# Mutations at an antibody interface with a Streptomyces metalloprotease inhibitor

An arginine on one strand of the target, the transglutaminase-activating metalloprotease inhibitor from Streptomyces mobaraensis, met both chains of the starting antibody Fv. The site also included small nonpolar side chains, several threonines and the target's N-terminal loop.

Target sequence: SLYAPSALVLTVGQGDKAASAGVQRAVTLNCMPKPSGTHPDARGACDQLRAASGNFAEITKIKSGTACTKEWNPFVVTAEGVWEGQRVKYEHTFANPCEMKAGKGTVFEF

Starting Fv: VH: QVQLQQSGPRLVRPSQTLSLTCAISGDSISKGIIFWSWIRQSPSRGLEWLGRTLAYGNVLNDYAVSVKSRITVNPDTSRNQFTLQLNSVTPEDTALYYCARLILSDLYFDIWGQGTLVTVSS VL: QSALTQPASVSGSPGQSITISCTGTSSDDGGYSFVSWYQQHPDKAPKVLLYEVSKRASGVSSRFSGSKSGNTASLTISGLQAEDQADYHCSSFDGDDYEVFGGGTKLTVL

Backbone model:
């Protein structure tokens, strides 16, 4: 069957902006008709995105009270492509590895 | 102005490997989220997507189910080109082969190479 | 066989309108929101006309229009001209192969 596509390229890189960051890892993630791509947990990532209705900001949101240092050692995550037929271009910068660990969810765990 | 220039042999014997190269000018193979793709065309099957490569951070390849046991697509960032290798060819692989560019946010093939007719026969 | 079915040929006279259909094999109409159409003249590579069902690519005449109803996408060419004589291909996305094409339609201008 043919579906409204949910097909993304996800990246993680060291730096404060995607344009200047050194990309460390990239994966593909497809969620229709079934989870697939090079993401190591495509099903988990797709489930998280469906639960958030494709809202990446919900995924990268760090809970109030997370105990991280205030160190500036940024990592940037990106998502680009389509989600359920809508164009996606998302970028989020974590201040340091502690915050990234708290906010990467399953979607950016790769 | 982005152009894709194809090269490779036009005649390949059955059981051998078909190899084609697509050289990119006016764009960089590794500087964007761009899928560099191979598509072939035959009278019996029409246009048929074969596979793609993305060289952004690391190399990611996807291949059509019908050929994935025999196909390899390799980027060469130093020469700004990518290749198709299709192993163990038969006369049914006779086709006009195209390379093409797809930018993921656009979701269509906007730039195509000139095409290379490859005949597989003994 | 292609997952997208097109008529093998259509014909029309200069000045008329013609429509080429592209029908999926599924009862689910969600996947046809990203149908693209390509024009191919003899001995030339395909050239994109429309994407996302009805959006025209840069430089494409407004004589080319697209629509979708249920499981069928349509390309309409109005004011038919001799140079419109070509093969026309529809495409969409499939989960495992990323791109599928219709069988193609040869348009003859009488």
């Amino acid at each position: 069957s043919l579906y409204a596509p949910s097909a993304l390229v996800l990246t993680v890189g060291q730096g404060d902006k995607a344009a200047s960051a050194g990309v460390q890892r990239a994966v593909t993630l497809n969620c229709m008709p079934k989870p697939s791509g090079t993401h190591p947990d495509a099903r988990g990532a797709c489930d998280q995105l469906r639960a958030a209705s494709g809202n990446f900001a919900e995924i990268t949101k760090i809970k109030s009270g997370t105990a991280c240092t205030k160190e500036w050692n940024p990592f940037v995550v990106t998502a680009e492509g389509v989600w359920e037929g809508q164009r996606v271009k998302y970028e989020h910068t974590f201040a340091n590895p502690c915050e990234m660990k708290a906010g990467k969810g399953t979607v950016f765990e790769f | 102005q982005v152009q894709l220039q194809q090269s490779g042999p036009r005649l390949v014997r059955p059981s051998q490997t078909l190899s084609l190269t697509c050289a990119i000018s006016g764009d960089s193979i590794s500087k964007g989220i761009i899928f560099w793709s191979w598509i072939r065309q035959s009278p019996s099957r029409g246009l048929e997507w074969l596979g793609r490569t993305l060289a952004y951070g690391n190399v990611l390849n996807d291949y059509a189910v019908s050929v994935k046991s025999r196909i390899t697509v390799n980027p060469d960032t130093s020469r700004n080109q990518f290749t198709l290798q299709l192993n163990s060819v038969t006369p049914e692989d006779t086709a006009l082969y195209y390379c093409a560019r797809l930018i993921l946010s656009d979701l269509y093939f906007d730039i195509w190479g000139q095409g290379t007719l490859v005949t597989v026969s003994s | 066989q292609s997952a997208l079915t097109q008529p093998a040929s259509v014909s029309g006279s200069p000045g008329q309108s013609i429509t080429i259909s592209c029908t999926g094999t599924s009862s689910d109409d969600g996947g046809y929101s990203f149908v693209s159409w390509y024009q191919q003249h003899p001995d030339k590579a395909p050239k994109v006309l429309l994407y996302e069902v009805s959006k025209r690519a840069s430089g494409v005449s407004s004589r080319f229009s697209g629509s979708k109803s249920g499981n069928t996408a349509s390309l309409t060419i109005s004011g038919l001209q001799a140079e419109d004589q070509a093969d026309y291909h529809c495409s969409s996305f499939d989960g495992d192969d990323y791109e599928v094409f219709g069988g193609g339609t040869k348009l003859t201008v009488l």

All structures were generated by a model, and the effects on binding were predicted from them rather than measured. Heavy- and light-chain residues carry the prefixes H: and L:, target residues carry none, and numbering is sequential along each chain. Each design was made from, and compared with, the best design so far.

## Heavy-chain loops around Val9 and Val23

Design 1 introduced H:Leu104Phe in CDR-H3, where the leucine lay against Val9 and Gly81. The mutation was predicted to be damaging and was dropped. No reliable pose emerged, so the idea that an aromatic ring was too bulky here remained an inference.

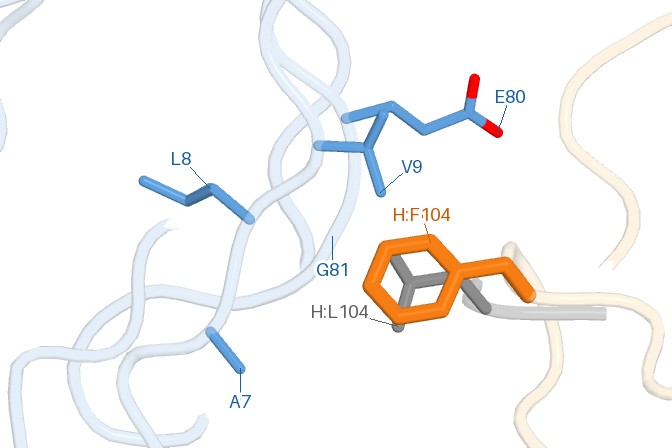
H:Leu104Phe near Val9, Glu80 and Gly81, with the old side chain in gray, the new in orange and target residues in blue. The close-ups each come from a single predicted structure, whose polar contacts are dashed; only those that persist from model to model count as bonds in the text.

Design 2 combined H:Leu54Asp in CDR-H2 with H:Leu104Gln, replacing leucines that both touched Val9. Predicted to be severely damaging, the pair was discarded. The pose was again uncertain. Polar groups probably suited the valine poorly, although neither mutation could be blamed alone.

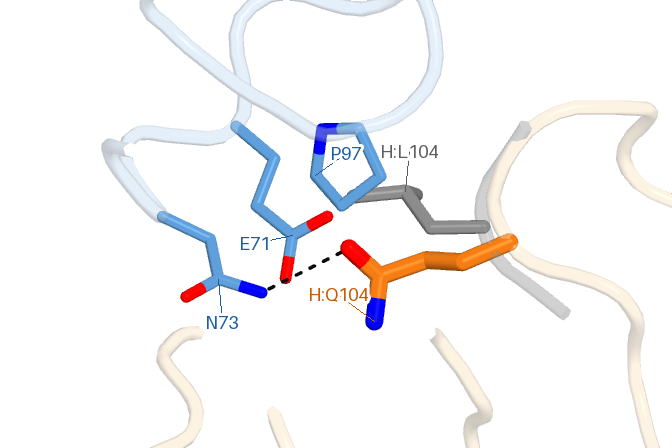
H:Leu104Gln with Glu71, Asn73 and Pro97, the old binder superimposed on the new pose.

In design 3, H:Tyr56Leu replaced a CDR-H2 ring resting on Thr11 and Val23, while H:Asp106Glu lengthened a CDR-H3 residue that grazed Arg87. The combination was predicted to be advantageous and became the best design so far. H:Leu56 contacted Val23 and Ala26, and H:Glu106 stayed peripheral. Leucine may have matched that nonpolar patch better, but its contribution was not isolated.

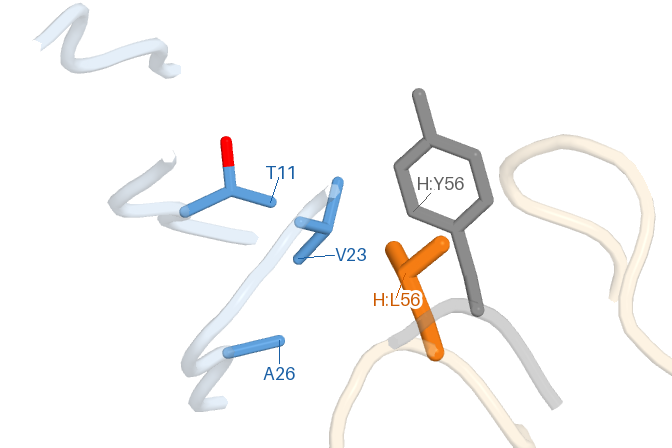
H:Tyr56Leu beside Thr11, Val23 and Ala26.

## Light-chain aromatics and the CDR-H2 edge

Design 4 carried L:Tyr32Asp in CDR-L1 and L:Phe93Ala in CDR-L3. In the best design so far, the tyrosine touched Gly85 and the phenylalanine covered Pro5 and Ala7. The changes were predicted to be tolerated, without gain, and were not kept. L:Asp32 formed a backbone-to-backbone hydrogen bond with Ala4, and L:Ala93 only brushed Ser1. New bonds, including those between L:Thr25 and Ser1, may have offset the lost packing.

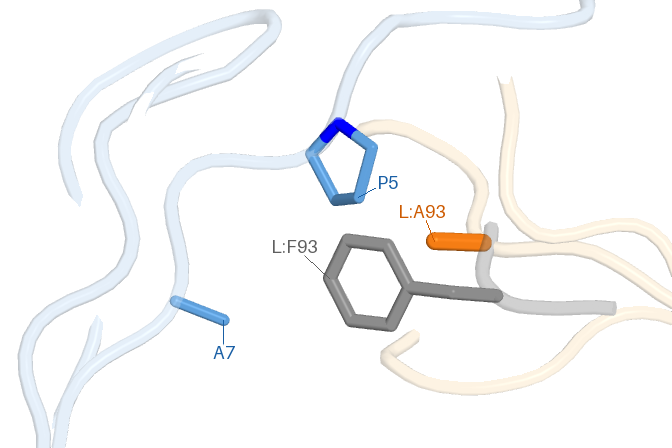
L:Phe93Ala with Pro5 and Ala7.

Design 5 paired H:Leu54Ile, at a Val9 contact, with H:Asn58Ile, whose asparagine hydrogen-bonded to the Ala26 backbone. The predicted effect was damaging, and both were set aside. H:Ile54 scarcely reached Val9 and Thr28, while H:Ile58 leaned on Arg25 and Ala26 without the hydrogen bond. Either looser packing or the missing bond could have been responsible.

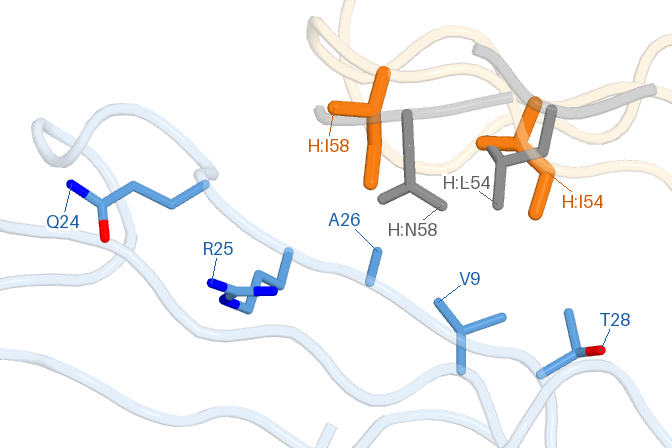
H:Asn58Ile and H:Leu54Ile among Val9, Arg25, Ala26 and Thr28.

Design 6 also altered CDR-H2, through H:Gly57Gln and H:Leu60Glu. The glycine had skimmed Val23 and Gln24, and the leucine had lain across Ala26, Val27 and Thr38. This pair was predicted to be damaging and was rejected. Neither new residue held a steady contact, and the pose shifted, taking H:Phe35 off Val9 and Thr28. A charge at position 60 or the loss of glycine's flexibility may have unsettled the loop.

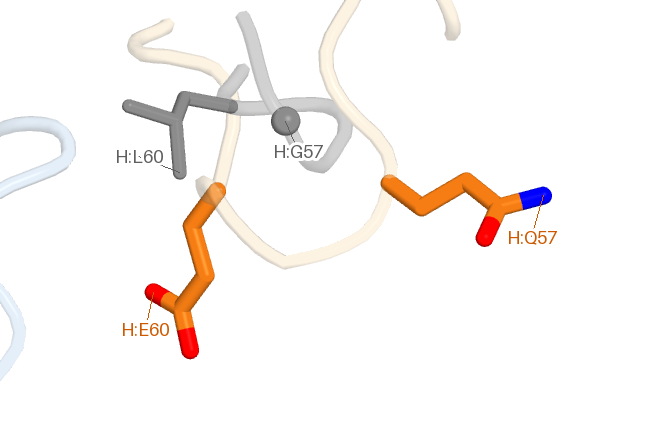
H:Leu60Glu and H:Gly57Gln, with the old binder superimposed on the new pose and no target residue close enough to draw.

Design 7 made the single CDR-L1 mutation L:Phe34Leu, at a ring touching Pro5 and Val82. Leucine was predicted to be tolerated but neutral, so phenylalanine stayed. The smaller side chain retained Val82, suggesting that partial nonpolar coverage sufficed, perhaps helped by new light-chain hydrogen bonds to Ser1.

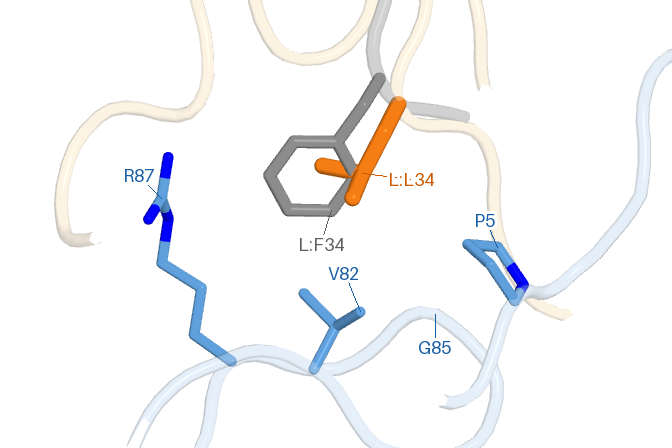
L:Phe34Leu near Pro5, Val82, Gly85 and Arg87.

In design 8, H:Leu60Asn put an amide in place of the leucine spanning Ala26, Val27 and Thr38. It was predicted to be strongly advantageous and was carried forward. H:Asn60 hydrogen-bonded to the Ala26 backbone and to Thr38, against which it also packed, and framework residue H:Asp62 gained a hydrogen bond to Thr28. The short amide probably satisfied polar groups that leucine could only cover.

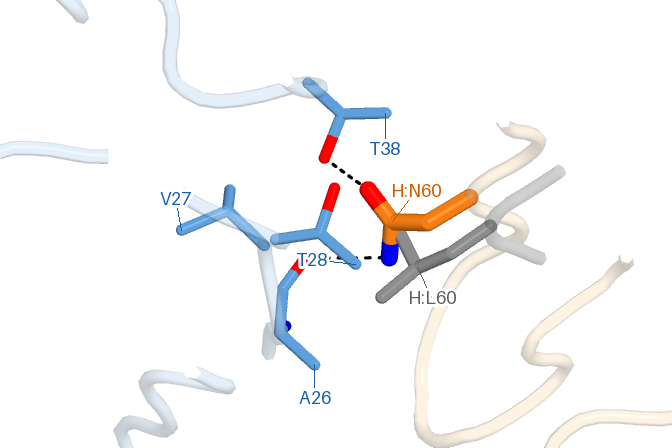
H:Leu60Asn with Ala26, Val27, Thr28 and Thr38.

## The surface from Glu80 to Arg87

Design 9 joined H:Leu104His to L:Asp29Phe. The leucine now contacted Val9, Glu80 and Gly81, whereas the CDR-L1 aspartate hardly reached Ala4. The mutations were predicted to be damaging and went no further. H:His104 kept those neighbours and added a hydrogen bond to the Glu80 backbone, while L:Phe29 found no stable partner. These contacts did not explain the decline.

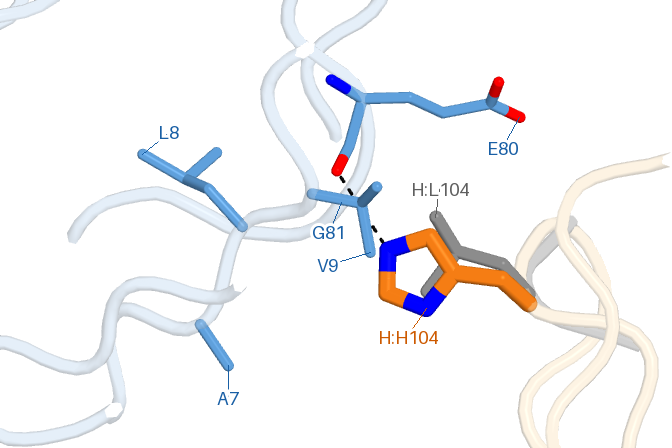
H:Leu104His beside Val9, Glu80 and Gly81.

Design 10 introduced H:Ser105Arg, at a CDR-H3 residue whose backbone hydrogen-bonded to Arg87, and L:Asp94Ala, at a CDR-L3 contact with Leu2. Together they were predicted to be slightly advantageous, and both entered the best design so far. H:Arg105 preserved the backbone bond, and L:Ala94 only grazed Leu2, leaving no evident structural reason for the small gain.

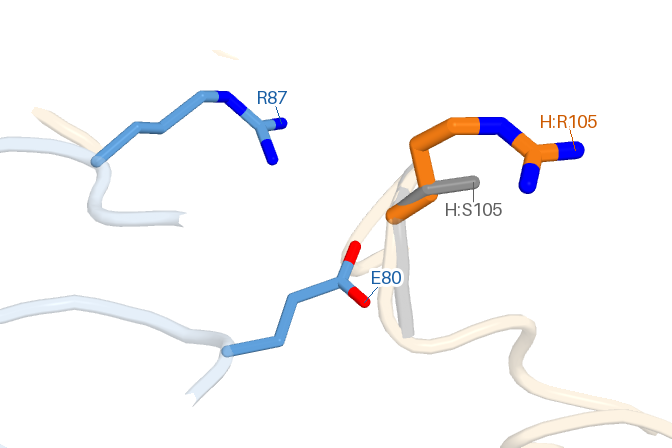
H:Ser105Arg with Glu80 and Arg87.

L:Ser33Tyr, in design 11, enlarged a CDR-L1 residue in marginal contact with Gly85. It was predicted to be tolerated, made little difference and was not adopted. The ring settled against Gly85, but covering a residue with no side chain perhaps offered little benefit.

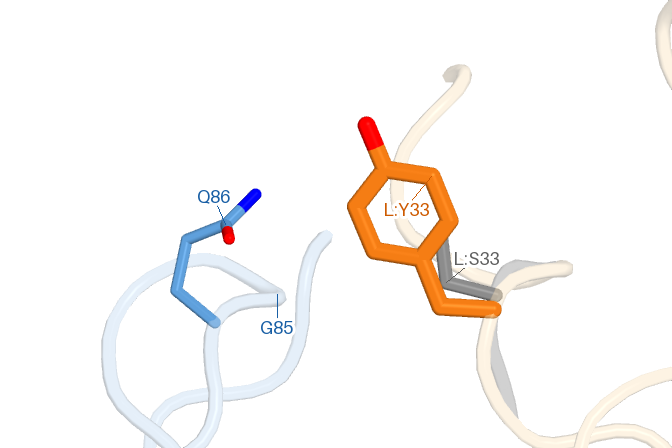
L:Ser33Tyr next to Gly85 and Gln86.

## The Ala26 strand and the Thr38 loop

Design 12 combined the reversion H:Asn60Leu with L:Asp96Pro in CDR-L3. The asparagine had bonded to Ala26 and Thr38, and the aspartate had lightly touched Pro33 and Lys34. A severely damaging effect was predicted, and neither was retained. In a shifted pose, H:Leu60 lay on Ala26, Val27 and Thr28, and L:Pro96 met Pro33. Loss of the hydrogen bonds was a likely cause, in line with design 8, though proline may also have constrained its loop.

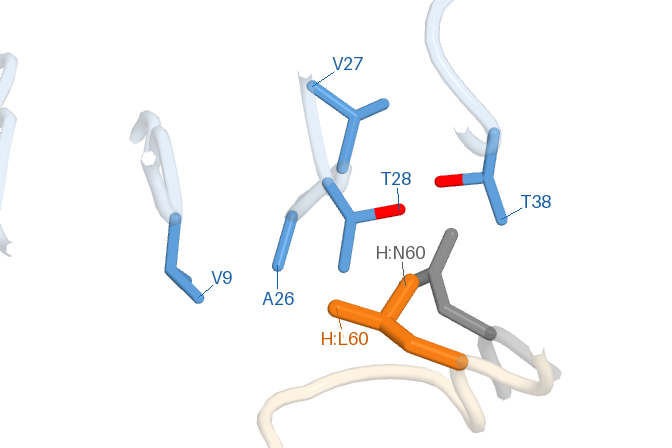
H:Asn60Leu among Ala26, Val27, Thr28 and Thr38.

Design 13 changed the same partner of Ala26 and Thr38 on its own, with H:Asn60Ser. Serine was predicted to be tolerated and roughly equivalent, so asparagine remained. H:Ser60 kept the bond to the Ala26 backbone and packed against Thr38 without bonding to it. This suggested that the backbone bond was the more important one.

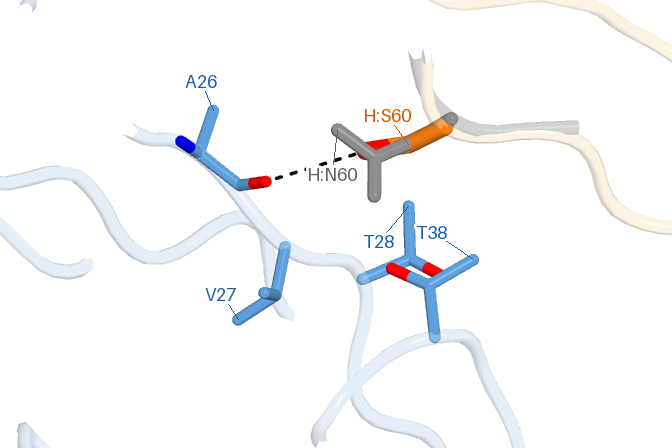
H:Asn60Ser among Ala26, Val27, Thr28 and Thr38.

## The target's N-terminus, Asn30 and Arg87

In design 14, L:Gly31Met added a side chain where CDR-L1 skirted Tyr3, Ala4 and Pro5. Predicted to be tolerated with no net change, it was left out. Methionine reached Leu2 while L:Phe34 lost Pro5, possibly an even exchange of nonpolar contacts.

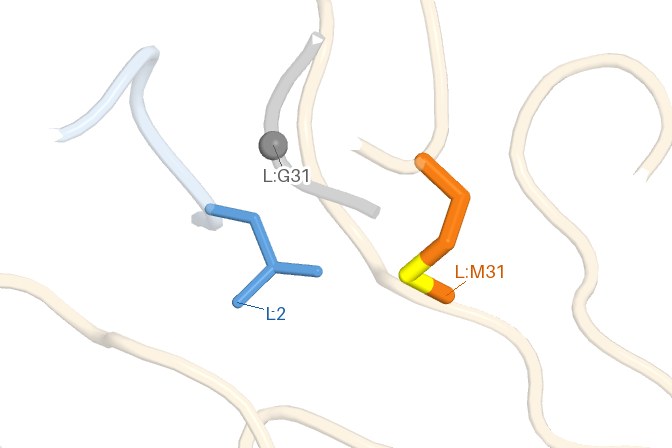
L:Gly31Met near Leu2, the old binder superimposed on the new pose.

Design 15 carried L:Ser26Phe and L:Tyr98Ser. The CDR-L1 serine had touched Ser1, and the CDR-L3 tyrosine had rested on Asn30 while hydrogen-bonding to the Gly37 backbone. The pair was predicted to be damaging and was dropped. L:Phe26 contacted Leu2, but L:Ser98 had no consistent contact, probably because it lacked tyrosine's reach.

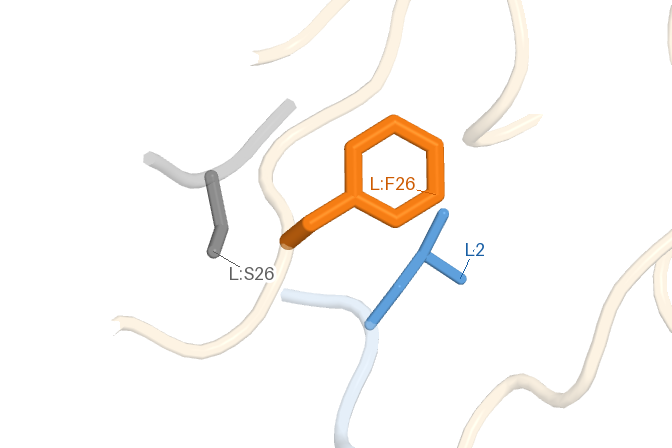
L:Ser26Phe near Leu2, the old binder superimposed on the new pose.

Design 16 coupled H:Arg105Tyr, at the backbone link to Arg87, with L:Tyr98Ser, again replacing the partner of Asn30 and Gly37. The predicted outcome was damaging, and neither mutation was kept. H:Tyr105 held the backbone bond and spread over Glu80, Arg87 and Lys89, while L:Ser98 again failed to engage. The mutation shared with design 15 was the likelier cause, although it was never tested alone.

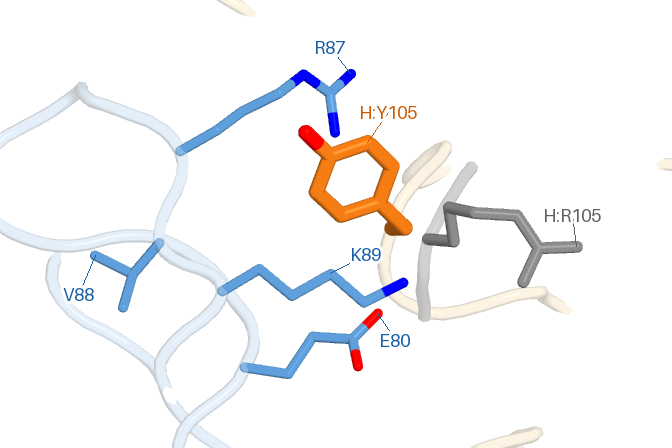
H:Arg105Tyr with Glu80, Arg87, Val88 and Lys89.

## The whole interface

Design 10 was the best overall and was predicted to be a large improvement on the start. It carried H:Tyr56Leu, H:Leu60Asn, H:Ser105Arg, H:Asp106Glu and L:Asp94Ala.

Final Fv: VH: QVQLQQSGPRLVRPSQTLSLTCAISGDSISKGIIFWSWIRQSPSRGLEWLGRTLALGNVNNDYAVSVKSRITVNPDTSRNQFTLQLNSVTPEDTALYYCARLILRELYFDIWGQGTLVTVSS VL: QSALTQPASVSGSPGQSITISCTGTSSDDGGYSFVSWYQQHPDKAPKVLLYEVSKRASGVSSRFSGSKSGNTASLTISGLQAEDQADYHCSSFAGDDYEVFGGGTKLTVL

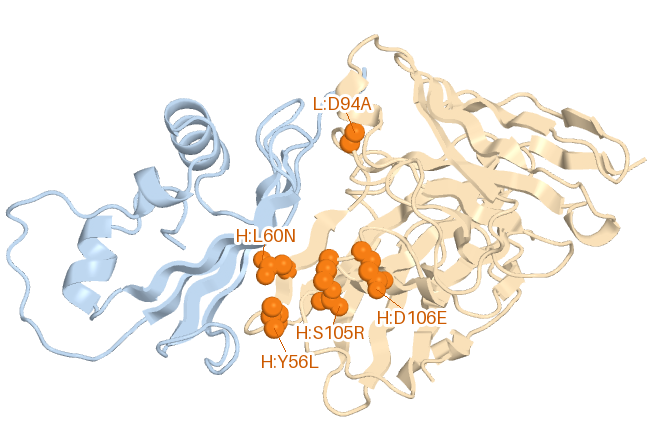
The final complex, with the target in pale blue, the binder in pale orange and side chains that differ from the start as orange spheres.

The predictions most clearly favored a short, neutral, polar side chain at H:60, either asparagine or serine, able to bond to the Ala26 backbone. Leucine was much poorer there, and glutamate appeared in a damaging pair. Over Val9, they favored leucine at H:104, where phenylalanine was damaging alone, and glutamine and histidine were damaging in combinations. Paired mutations gave more tentative support to leucines at H:54 and H:56, a hydrogen-bonding asparagine at H:58, and a tyrosine at L:98 reaching Asn30 and Gly37.

Arg87 was held by a salt bridge from L:Glu52, which was never varied, and by the H:105 backbone with every side chain tried. Extra bulk at L:31 or L:33 brought no predicted gain. Overall, the predictions favored keeping nonpolar cover on Val9 and satisfying the polar groups around Ala26, while avoiding bulkier or polar replacements at H:104 and a shortened side chain at L:98.